The target is an Immunity protein 30 domain-containing protein from Treponema: MNELIKKYIELLFSEGNKNKRDIIINLGLLIEKNTDKENPTDYVQLLPSDLLVVNLSEEEKNYILDELIYFLSKGRNYYDSVIWAIGKSYDEKFIEKALETVIHEKLYVYKDVLQQINFVVDIIKSEKIDELLSTINLMLKFG

The starting binder is a 113-residue nanobody (VHH): EVQLVESGGGVVQPGGSLRLSCVASRISSSIILTAWYRQTPGNQRDWLATILDSGITGYADSVKGRFTVSRDNAKNTVYLQMNSLRPEDTALYYCRDAMRDYWGQGTLVTVSS

Predicted structure:
């Protein structure tokens, strides 16, 4: 496990860190850079120079995604940015986990969360994602 | 949904300057990740510059030192200051909410003698 990745995850969970959104954005850019290697996001140059040279293994990518899911479940803010970063995996299972977390933590009450979900689910289609969206719609009606 | 409107395009001579604006509306908070692109006929859109809501910026090598991106959070506006303009900077310029993939309609910049 790359020590730099561990450091960024540690900073993400640090109570005194006011730069958490920048860390979440950096993790999302890093995930996308290492997921779509032929067509990385044009603005990957936002990454700090130390992260720009990182090539993620599948294990390291999954670690980051698992930590982002956990942050979403226990974090207090930045929900739209976290959902965005997880979406950069283009991975059905992690997107499903993010939606499950949105339901369990009742994050669907935030308009910014709903907007980000709509963007992310347009990218990946699955029967499970459709079921989770239907659940969110029901919770909005009766919650 | 997010609505982006670019303005400030026009005709300038080589070596001149222009300031483009991107105004965002219909959002619950400021745009987190704003990017500027340009497009010439027959070509794909080229990334130029990006700014985070924190103020962190990034630039393409082709414009570094000549273009500056900035933001005014009170106005939900992002600016692209373009200096030392060259004929090859002639293009349709777009702003983008890169997190939600919303694009503006574009503003035309023409640099000609």
């Amino acid at each position: 496990m790359n020590e730099l990745i561990k450091k960024y995850i540690e900073l993400l969970f640090s109570e005194g860190n006011k730069n958490k959104r920048d860390i979440i954005i950096n993790l999302g850019l890093l995930i996308e850079k290492n997921t779509d290697k032929e067509n990385p996001t044009d603005y990957v140059q936002l990454l700090p120079s130390d992260l720009l040279v990182v090539n993620l293994s599948e294990e390291e990518k999954n670690y980051i995604l698992d930590e982002l899911i956990y942050f979403l479940s226990k974090g207090r803010n930045y929900y739209d940015s976290v959902i965005w970063a997880i979406g950069k995996s283009y991975d059905e299972k992690f997107i499903e986990k993010a939606l499950e977390t949105v339901i369990h933590e009742k994050l669907y009450v935030y308009k910014d969360v709903l907007q980000q979900i709509n963007f992310v689910v347009d990218i990946i289609k699955s029967e499970k994602i459709d079921e989770l969206l239907s659940t969110i719609n029901l919770m909005l009606k009766f919650g | 949904e997010v609505q982006l409107v670019e303005s400030g395009g026009g005709v300038v001579q080589p070596g001149g300057s222009l300031r483009l604006s991107c105004v965002a509306s219909r959002i619950s908070s400021s745009i987190i990740l704003t990017a500027w692109y340009r497009q010439t006929p027959g070509n794909q859109r080229d990334w130029l510059a990006t700014i985070l809501d924190s103020g962190i910026t990034g630039y393409a090598d082709s414009v570094k030192g000549r273009f500056t991106v900035s933001r005014d959070n009170a106005k939900n506006t992002v600016y692209l200051q373009m200096n030392s303009l060259r004929p090859e900077d002639t293009a349709l310029y777009y702003c983008r909410d890169a997190m939600r993939d919303y694009w503006g309609q574009g503003t035309l910049v023409t640099v000609s003698s």

The site is a helical surface with a hydrophobic patch (I25, Y43, L46, W84), acidic residues (D22, D42, D80, D112) and the basic R21. The binder's CDR1 reaches target D112 and R21, its CDR2 lies along R21, D22, I25 and L46, and its CDR3 touches Y43, D80, S81, W84, Q116 and F119. Binder framework residues Y37 and W47 rest against target D42.

Every structure and binding outcome here comes from modeling, with nothing measured. Numbering is sequential along each chain, with no antibody scheme applied. All mutations are in the binder, and each design builds on the current lead, initially the starting nanobody.

## Design 1: S28Y + D53G + S54D

For the S28Y + D53G + S54D variant, predicted affinity declines sharply. In the lead, binder S28 hydrogen-bonds to target D112, binder D53 forms a salt bridge with target R21, and binder S54 hydrogen-bonds to target D22. The variant has no reliable placement, so its contacts are unknown. Glycine cannot keep the salt bridge, and an aspartate facing D22 would plausibly be repelled.

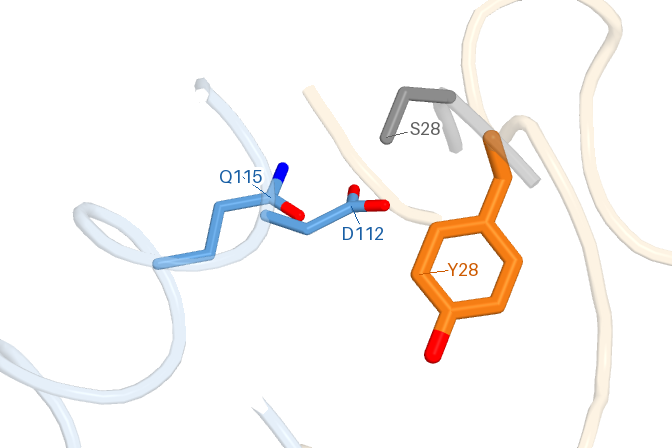
S28Y near target D112 and Q115, with the variant laid onto the earlier design's pose, the old side chain gray, the new one orange and target residues blue. The close-ups each come from a single predicted structure, whose polar contacts are dashed; the description keeps to bonds found in a majority of the models.

## Design 2: S29D + D53S + R100D

Should the binder carry S29D + D53S + R100D, its affinity is expected to fall steeply. The model cannot settle on a binding mode. Binder S29 hydrogen-bonds to target D112 in the lead, and R100 pairs with target D80, so both new aspartates would face acids. Repulsion is a reasonable guess, though D53S also gives up the salt bridge to target R21.

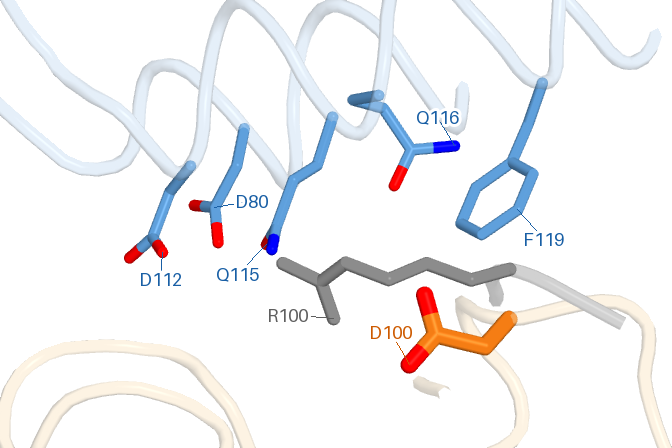
R100D with target D80, D112, Q115, Q116 and F119.

## Design 3: I32A + I56V + M99F

As a result of I32A + I56V + M99F, a great deal of predicted affinity is lost. No dependable complex emerges. The first two mutations shorten side chains that lean on target R21 and D22, respectively. The third puts a rigid ring where flexible methionine fits against target S81 and W84. Lost packing or crowding could each contribute.

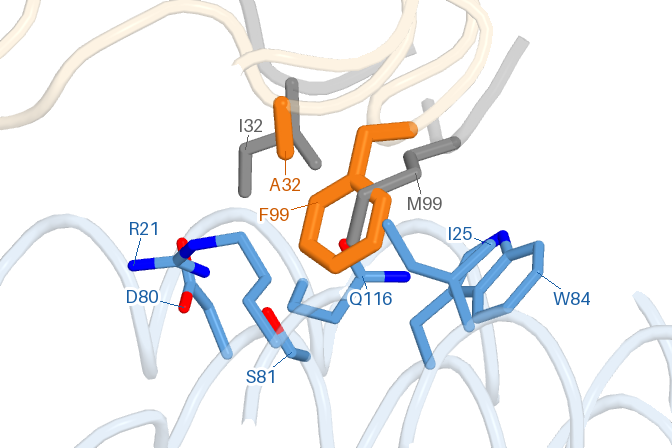
M99F and I32A with target R21, I25, D80, S81, W84 and Q116.

## Design 4: G58N

Under G58N, modeled binding is much worse. Binder G58, in CDR2, only grazes target L46, and the asparagine variant cannot be placed with any certainty. A new side chain might need room or alter the backbone, but so light a contact does not explain the size of the drop.

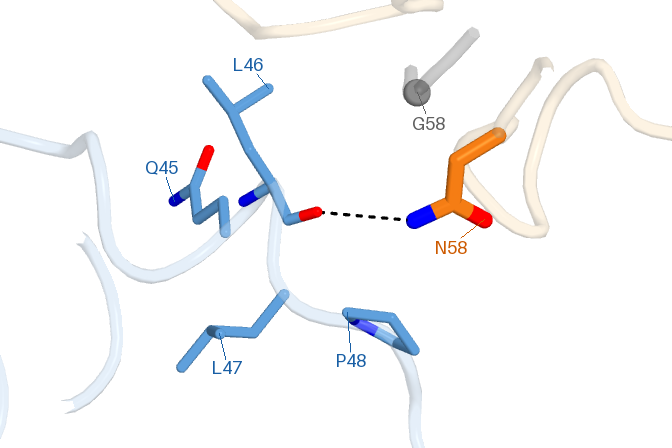
G58N with target Q45, L46, L47 and P48.

## Design 5: S28I

The S28I variant's affinity is predicted to stay level with the current lead. Binder S28's hydrogen bond to target D112 disappears, and isoleucine finds no lasting contact in its place. That bond appears to be worth little, perhaps because water can satisfy the same groups. The starting nanobody remains the lead.

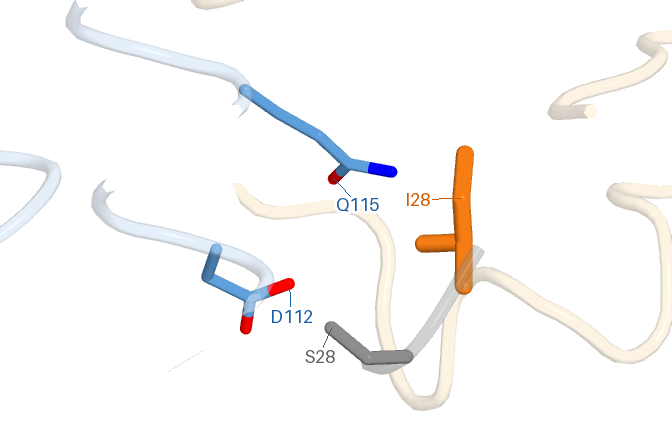
S28I with target D112 and Q115.

## Design 6: I31L

With I31L, predicted binding comes out stronger than for the current lead. Neither side chain at this CDR1 position stays in touch with the target, so contacts do not explain the gain. Moving the branch point away from the backbone may help the loop position its neighbors. I31L is carried forward.

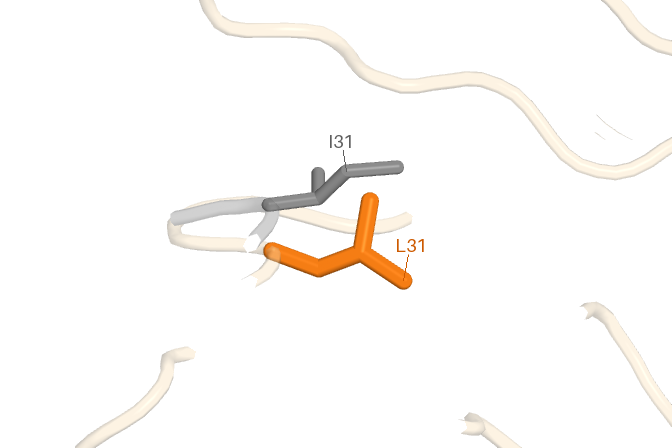
I31L, with no target residue close enough to be drawn.

## Design 7: G58N

For the G58N variant, now on the I31L background, computed affinity declines. Binder N58 packs against target L46 and hydrogen-bonds to the backbone of Q45. Elsewhere, binder R96 gains a salt bridge to target D42, and the A98 backbone bonds to target Y43. However, binder W47 loses its packing with Y43, and I56 comes away from target D22. The new polar bonds apparently do not pay for that rearrangement, and the mutation is dropped.

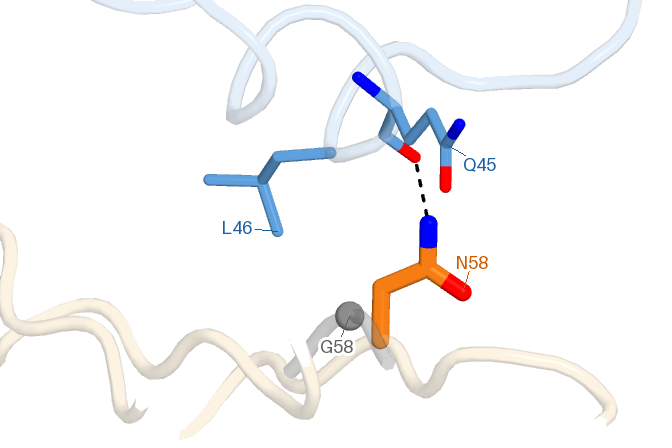
G58N with target Q45 and L46.

## Design 8: D53L

Should the binder carry D53L, its affinity is expected to hold steady. Binder D53 pairs with target R21 but also sits near the like-charged target D22. Leucine removes both interactions and only brushes R21. The attraction and repulsion may roughly cancel, which is why a salt bridge has to be judged along with its neighbors. The lead is unchanged.

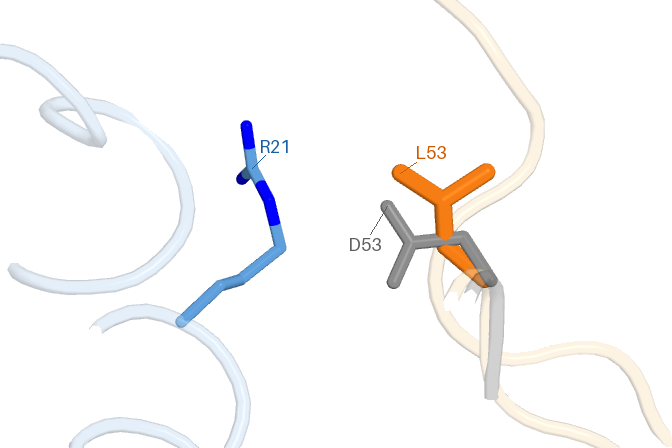
D53L with target R21.

## Design 9: S29K + S54K + G58L

As a result of S29K + S54K + G58L, predicted affinity drops heavily. The variant yields no trustworthy pose. Lysines look complementary to target D112 and D22, but the serines they replace are already within reach of those acids, so the longer chains may overshoot. G58L also adds bulk beside target L46.

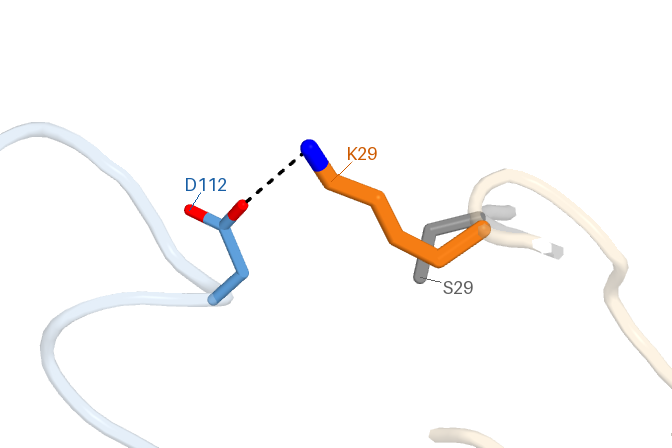
S29K with target D112.

## Design 10: I32R + L33Y + D53L + D101E

Under I32R + L33Y + D53L + D101E, modeled binding is far worse. The binder's position becomes uncertain. In this lead, binder I32 rests on target R21, L33 on target W84 and D101 on target F119. D53L is neutral alone, so suspicion falls on the others: a positive charge beside R21, a larger ring against W84 and a longer acid at F119.

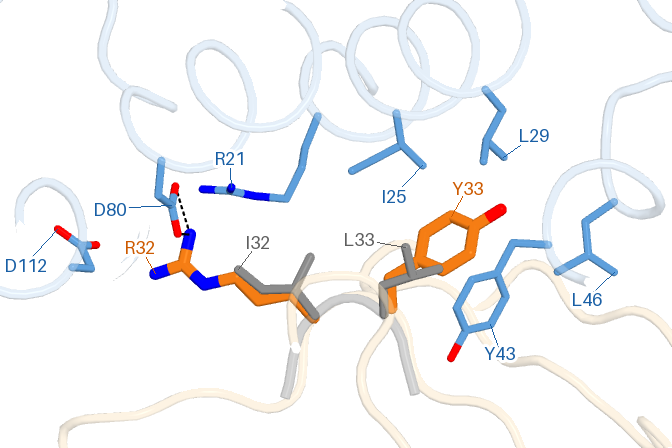
L33Y and I32R with target R21, I25, L29, Y43, L46, D80 and D112.

## Design 11: T50E + I56K + T57L + M99H

The T50E + I56K + T57L + M99H variant's affinity is predicted to sink far below the current lead. There is no credible complex to inspect. Binder T50 lies against target Y43 and L46, where burying a glutamate would probably be costly. The other mutations disturb I56's packing with target D22, T57's light touch on L46 and M99's fit against target S81 and W84, so no single cause can be assigned.

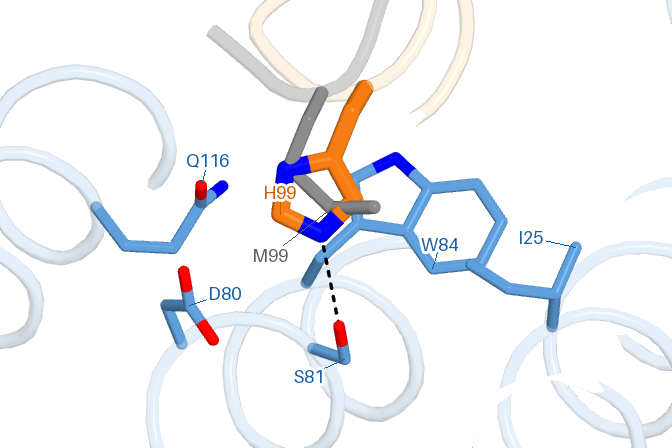
M99H with target I25, D80, S81, W84 and Q116.

## Design 12: I32L + L33V + D53A

With I32L + L33V + D53A, predicted binding comes out much weaker than for the current lead. The model finds no convincing arrangement. Binder positions 32 and 33 stay aliphatic but change shape against target R21 and W84, while alanine at 53 removes the salt bridge to R21 and offers little packing in return. Hydrophobicity alone seems insufficient here.

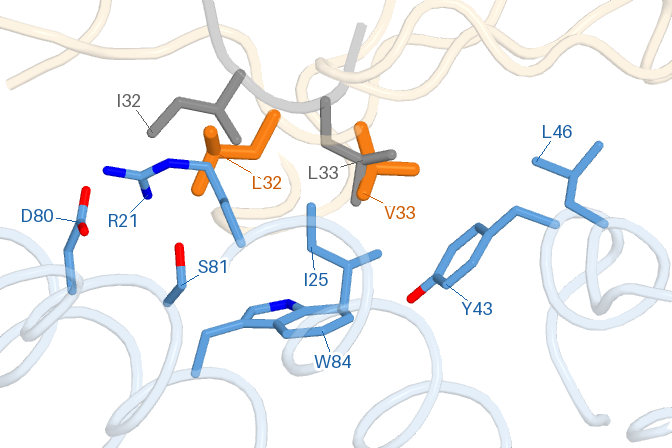
I32L and L33V with target R21, I25, Y43, L46, D80, S81 and W84.

## Design 13: S28I + L52R + I56V + G58N

For the S28I + L52R + I56V + G58N variant, predicted affinity improves. Binder L52 simply packs against target I25. Arginine keeps that packing, adds a salt bridge to target D22, and hydrogen-bonds to N26 and the backbones of D22 and L46. Its hydrocarbon stem and charged tip suit this boundary between nonpolar and polar surface.

Binder I28 makes no stable contact, V56 only skims D22, and N58 lies against L46. Binder R100 regains its salt bridge to target D80, while W47 leaves target D42 and Y43. L52R is the likeliest contributor, though it is not tested alone. All four mutations are carried forward, including G58N, which is unfavorable by itself.

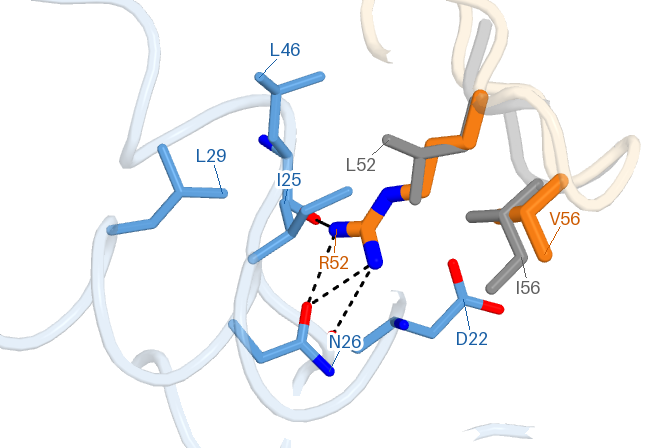
L52R and I56V with target D22, I25, N26, L29 and L46.

## Design 14: S29T + S54K + R96H + M99H

Should the binder carry S29T + S54K + R96H + M99H, its affinity is expected to fall a long way. Binder K54 trades the hydrogen bond to target D22 for one to the target K18 backbone, and R52 loses its bond to the D22 backbone. H96 gives up a salt bridge to target D42 for packing and hydrogen bonds with Y43.

Meanwhile, binder T29 packs against target D112 and bonds to Q115. H99 keeps the contacts with target W84 and Q116 and hydrogen-bonds to S81. The new contacts do not rescue the design, possibly because the hold on D22 and D42 loosens or the histidines are costly to bury.

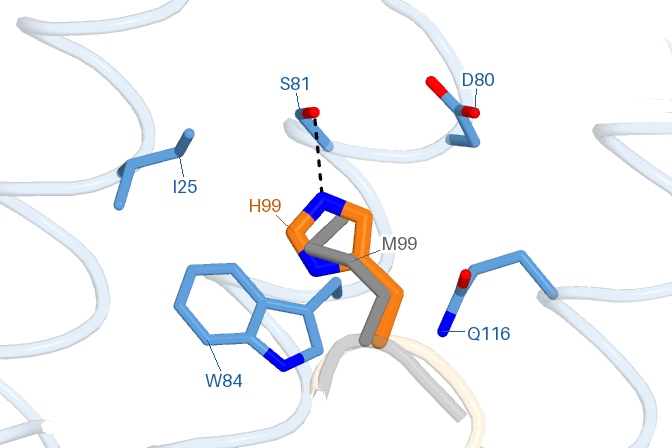
M99H with target I25, D80, S81, W84 and Q116.

## Design 15: S30R + D53L + A98L

As a result of S30R + D53L + A98L, predicted affinity is gained. Binder S30 has no persistent partner, whereas arginine forms salt bridges with target D80 and D112, despite approaching the positive R21. L53 exchanges its salt bridge for packing against R21 and removes the negative charge near target D22. L98 retains the backbone bond to target W84 and adds packing against Y43. Binder S29 also picks up a hydrogen bond to target Q115.

Better charge matching and fuller packing could both help. All three mutations join the lead.

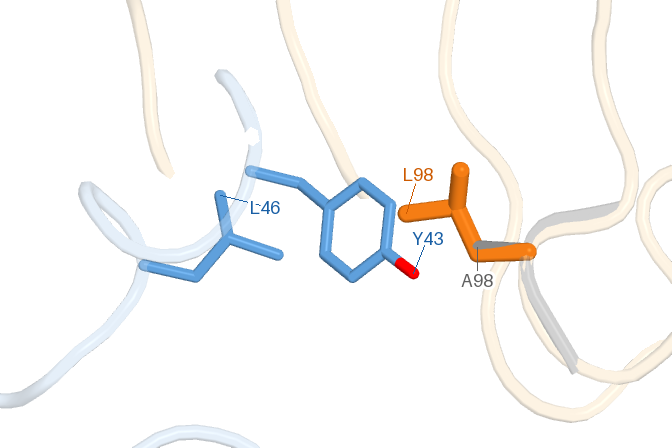
A98L with target Y43 and L46.

## Design 16: I27S + I32Q + R96G + L98W

Under I27S + I32Q + R96G + L98W, modeled binding is far worse. Binder S27 keeps its backbone bond to target Q115 and adds one to K111. Q32 still packs against target R21 and now hydrogen-bonds to it and D80. G96 loses a faint contact with target Y43. W98 covers Y43 and L46 but loses the backbone bond to W84.

The contacts alone do not explain so large a drop. Tryptophan may displace the CDR3 backbone, and glycine may make the loop too flexible.

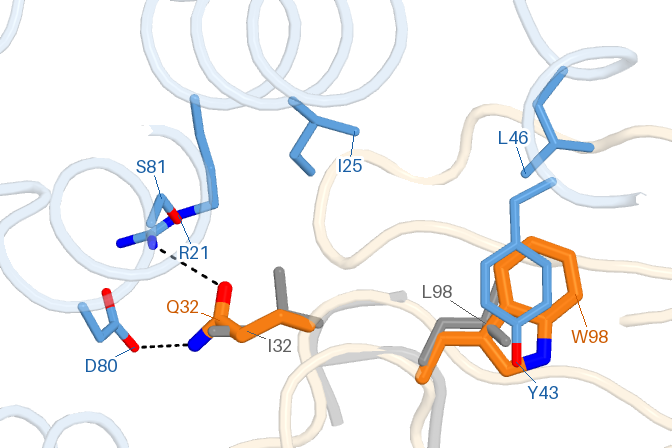
L98W and I32Q with target R21, I25, Y43, L46, D80 and S81.

## Design 17: R52K + S54E + R96M + R100L

The R52K + S54E + R96M + R100L variant's affinity is predicted to sink far below the current lead. Its pose is too uncertain to read. Lysine keeps binder R52's charge but probably cannot reproduce its spread of hydrogen bonds to target D22 and N26, and E54 would put an acid against D22. Binder R96 and R100 make only glancing contacts in this lead, though replacing them removes positive charge near an acidic surface.

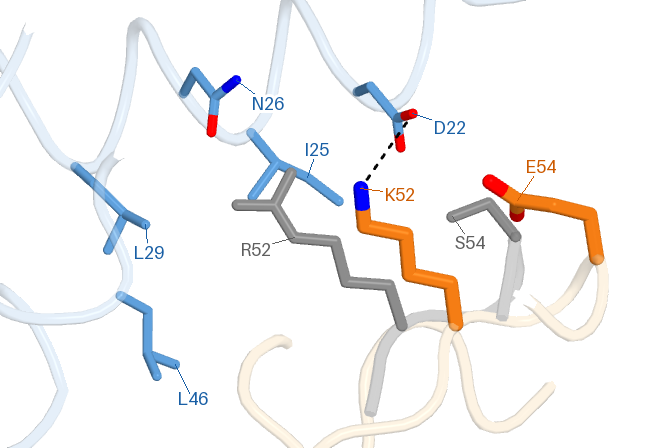
R52K and S54E with target D22, I25, N26, L29 and L46.

## Design 18: R30Y

With R30Y, predicted binding comes out about equal to the current lead. Tyrosine replaces the salt bridges to target D80 and D112 with a hydrogen bond to D80, and binder S29 loses its bond to target Q115. The repulsion from target R21 also disappears, which may offset those losses. Position 30 does not seem to require a charge, and the lead keeps R30.

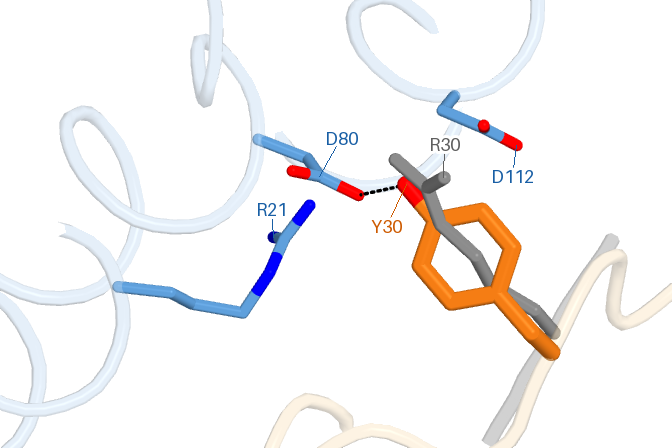
R30Y with target R21, D80 and D112.

## The resulting binder

Design 15 is the best overall, carrying S28I + S30R + I31L + L52R + D53L + I56V + G58N + A98L. It has a confidently modeled interface and is predicted to bind far better than the starting nanobody.

Its sequence is: EVQLVESGGGVVQPGGSLRLSCVASRIISRLILTAWYRQTPGNQRDWLATIRLSGVTNYADSVKGRFTVSRDNAKNTVYLQMNSLRPEDTALYYCRDLMRDYWGQGTLVTVSS

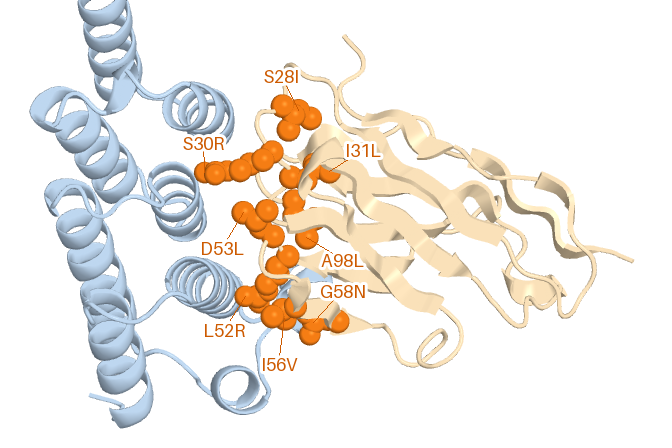
The whole final complex, with the target pale blue, the binder pale orange and side chains that differ from the start as orange spheres.

## What this target wants

The predictions favor nonpolar side chains of the right shape over the target's hydrophobic patch. Binder L33 covers target I25 and W84, L98 meets Y43, and M99 fits against S81 and W84, while W47, T50 and N58 surround L46. Binder I32 and L53 rest against target R21, and D101 against F119. Backbone hydrogen bonds from binder 27, 98 and 99 to target Q115, W84 and Q116, respectively, help hold the loops in place. Leucine at 31 helps without a steady contact.

At target D22 and N26, the favored arrangement is arginine at binder 52 with a small serine at 54. Binder 30 accepts arginine or tyrosine reaching toward target D80, and serine and isoleucine do equally well at 28.

The predictions argue against adding acids opposite target D22, D80 or D112, burying charge against Y43 and L46, and introducing G58N alone. Every design that replaces binder S29, I32, L33, S54, R96, M99 or R100 is predicted to bind much worse. Those mutations all come in combinations, so treat them as positions to preserve first, without assuming that each is essential.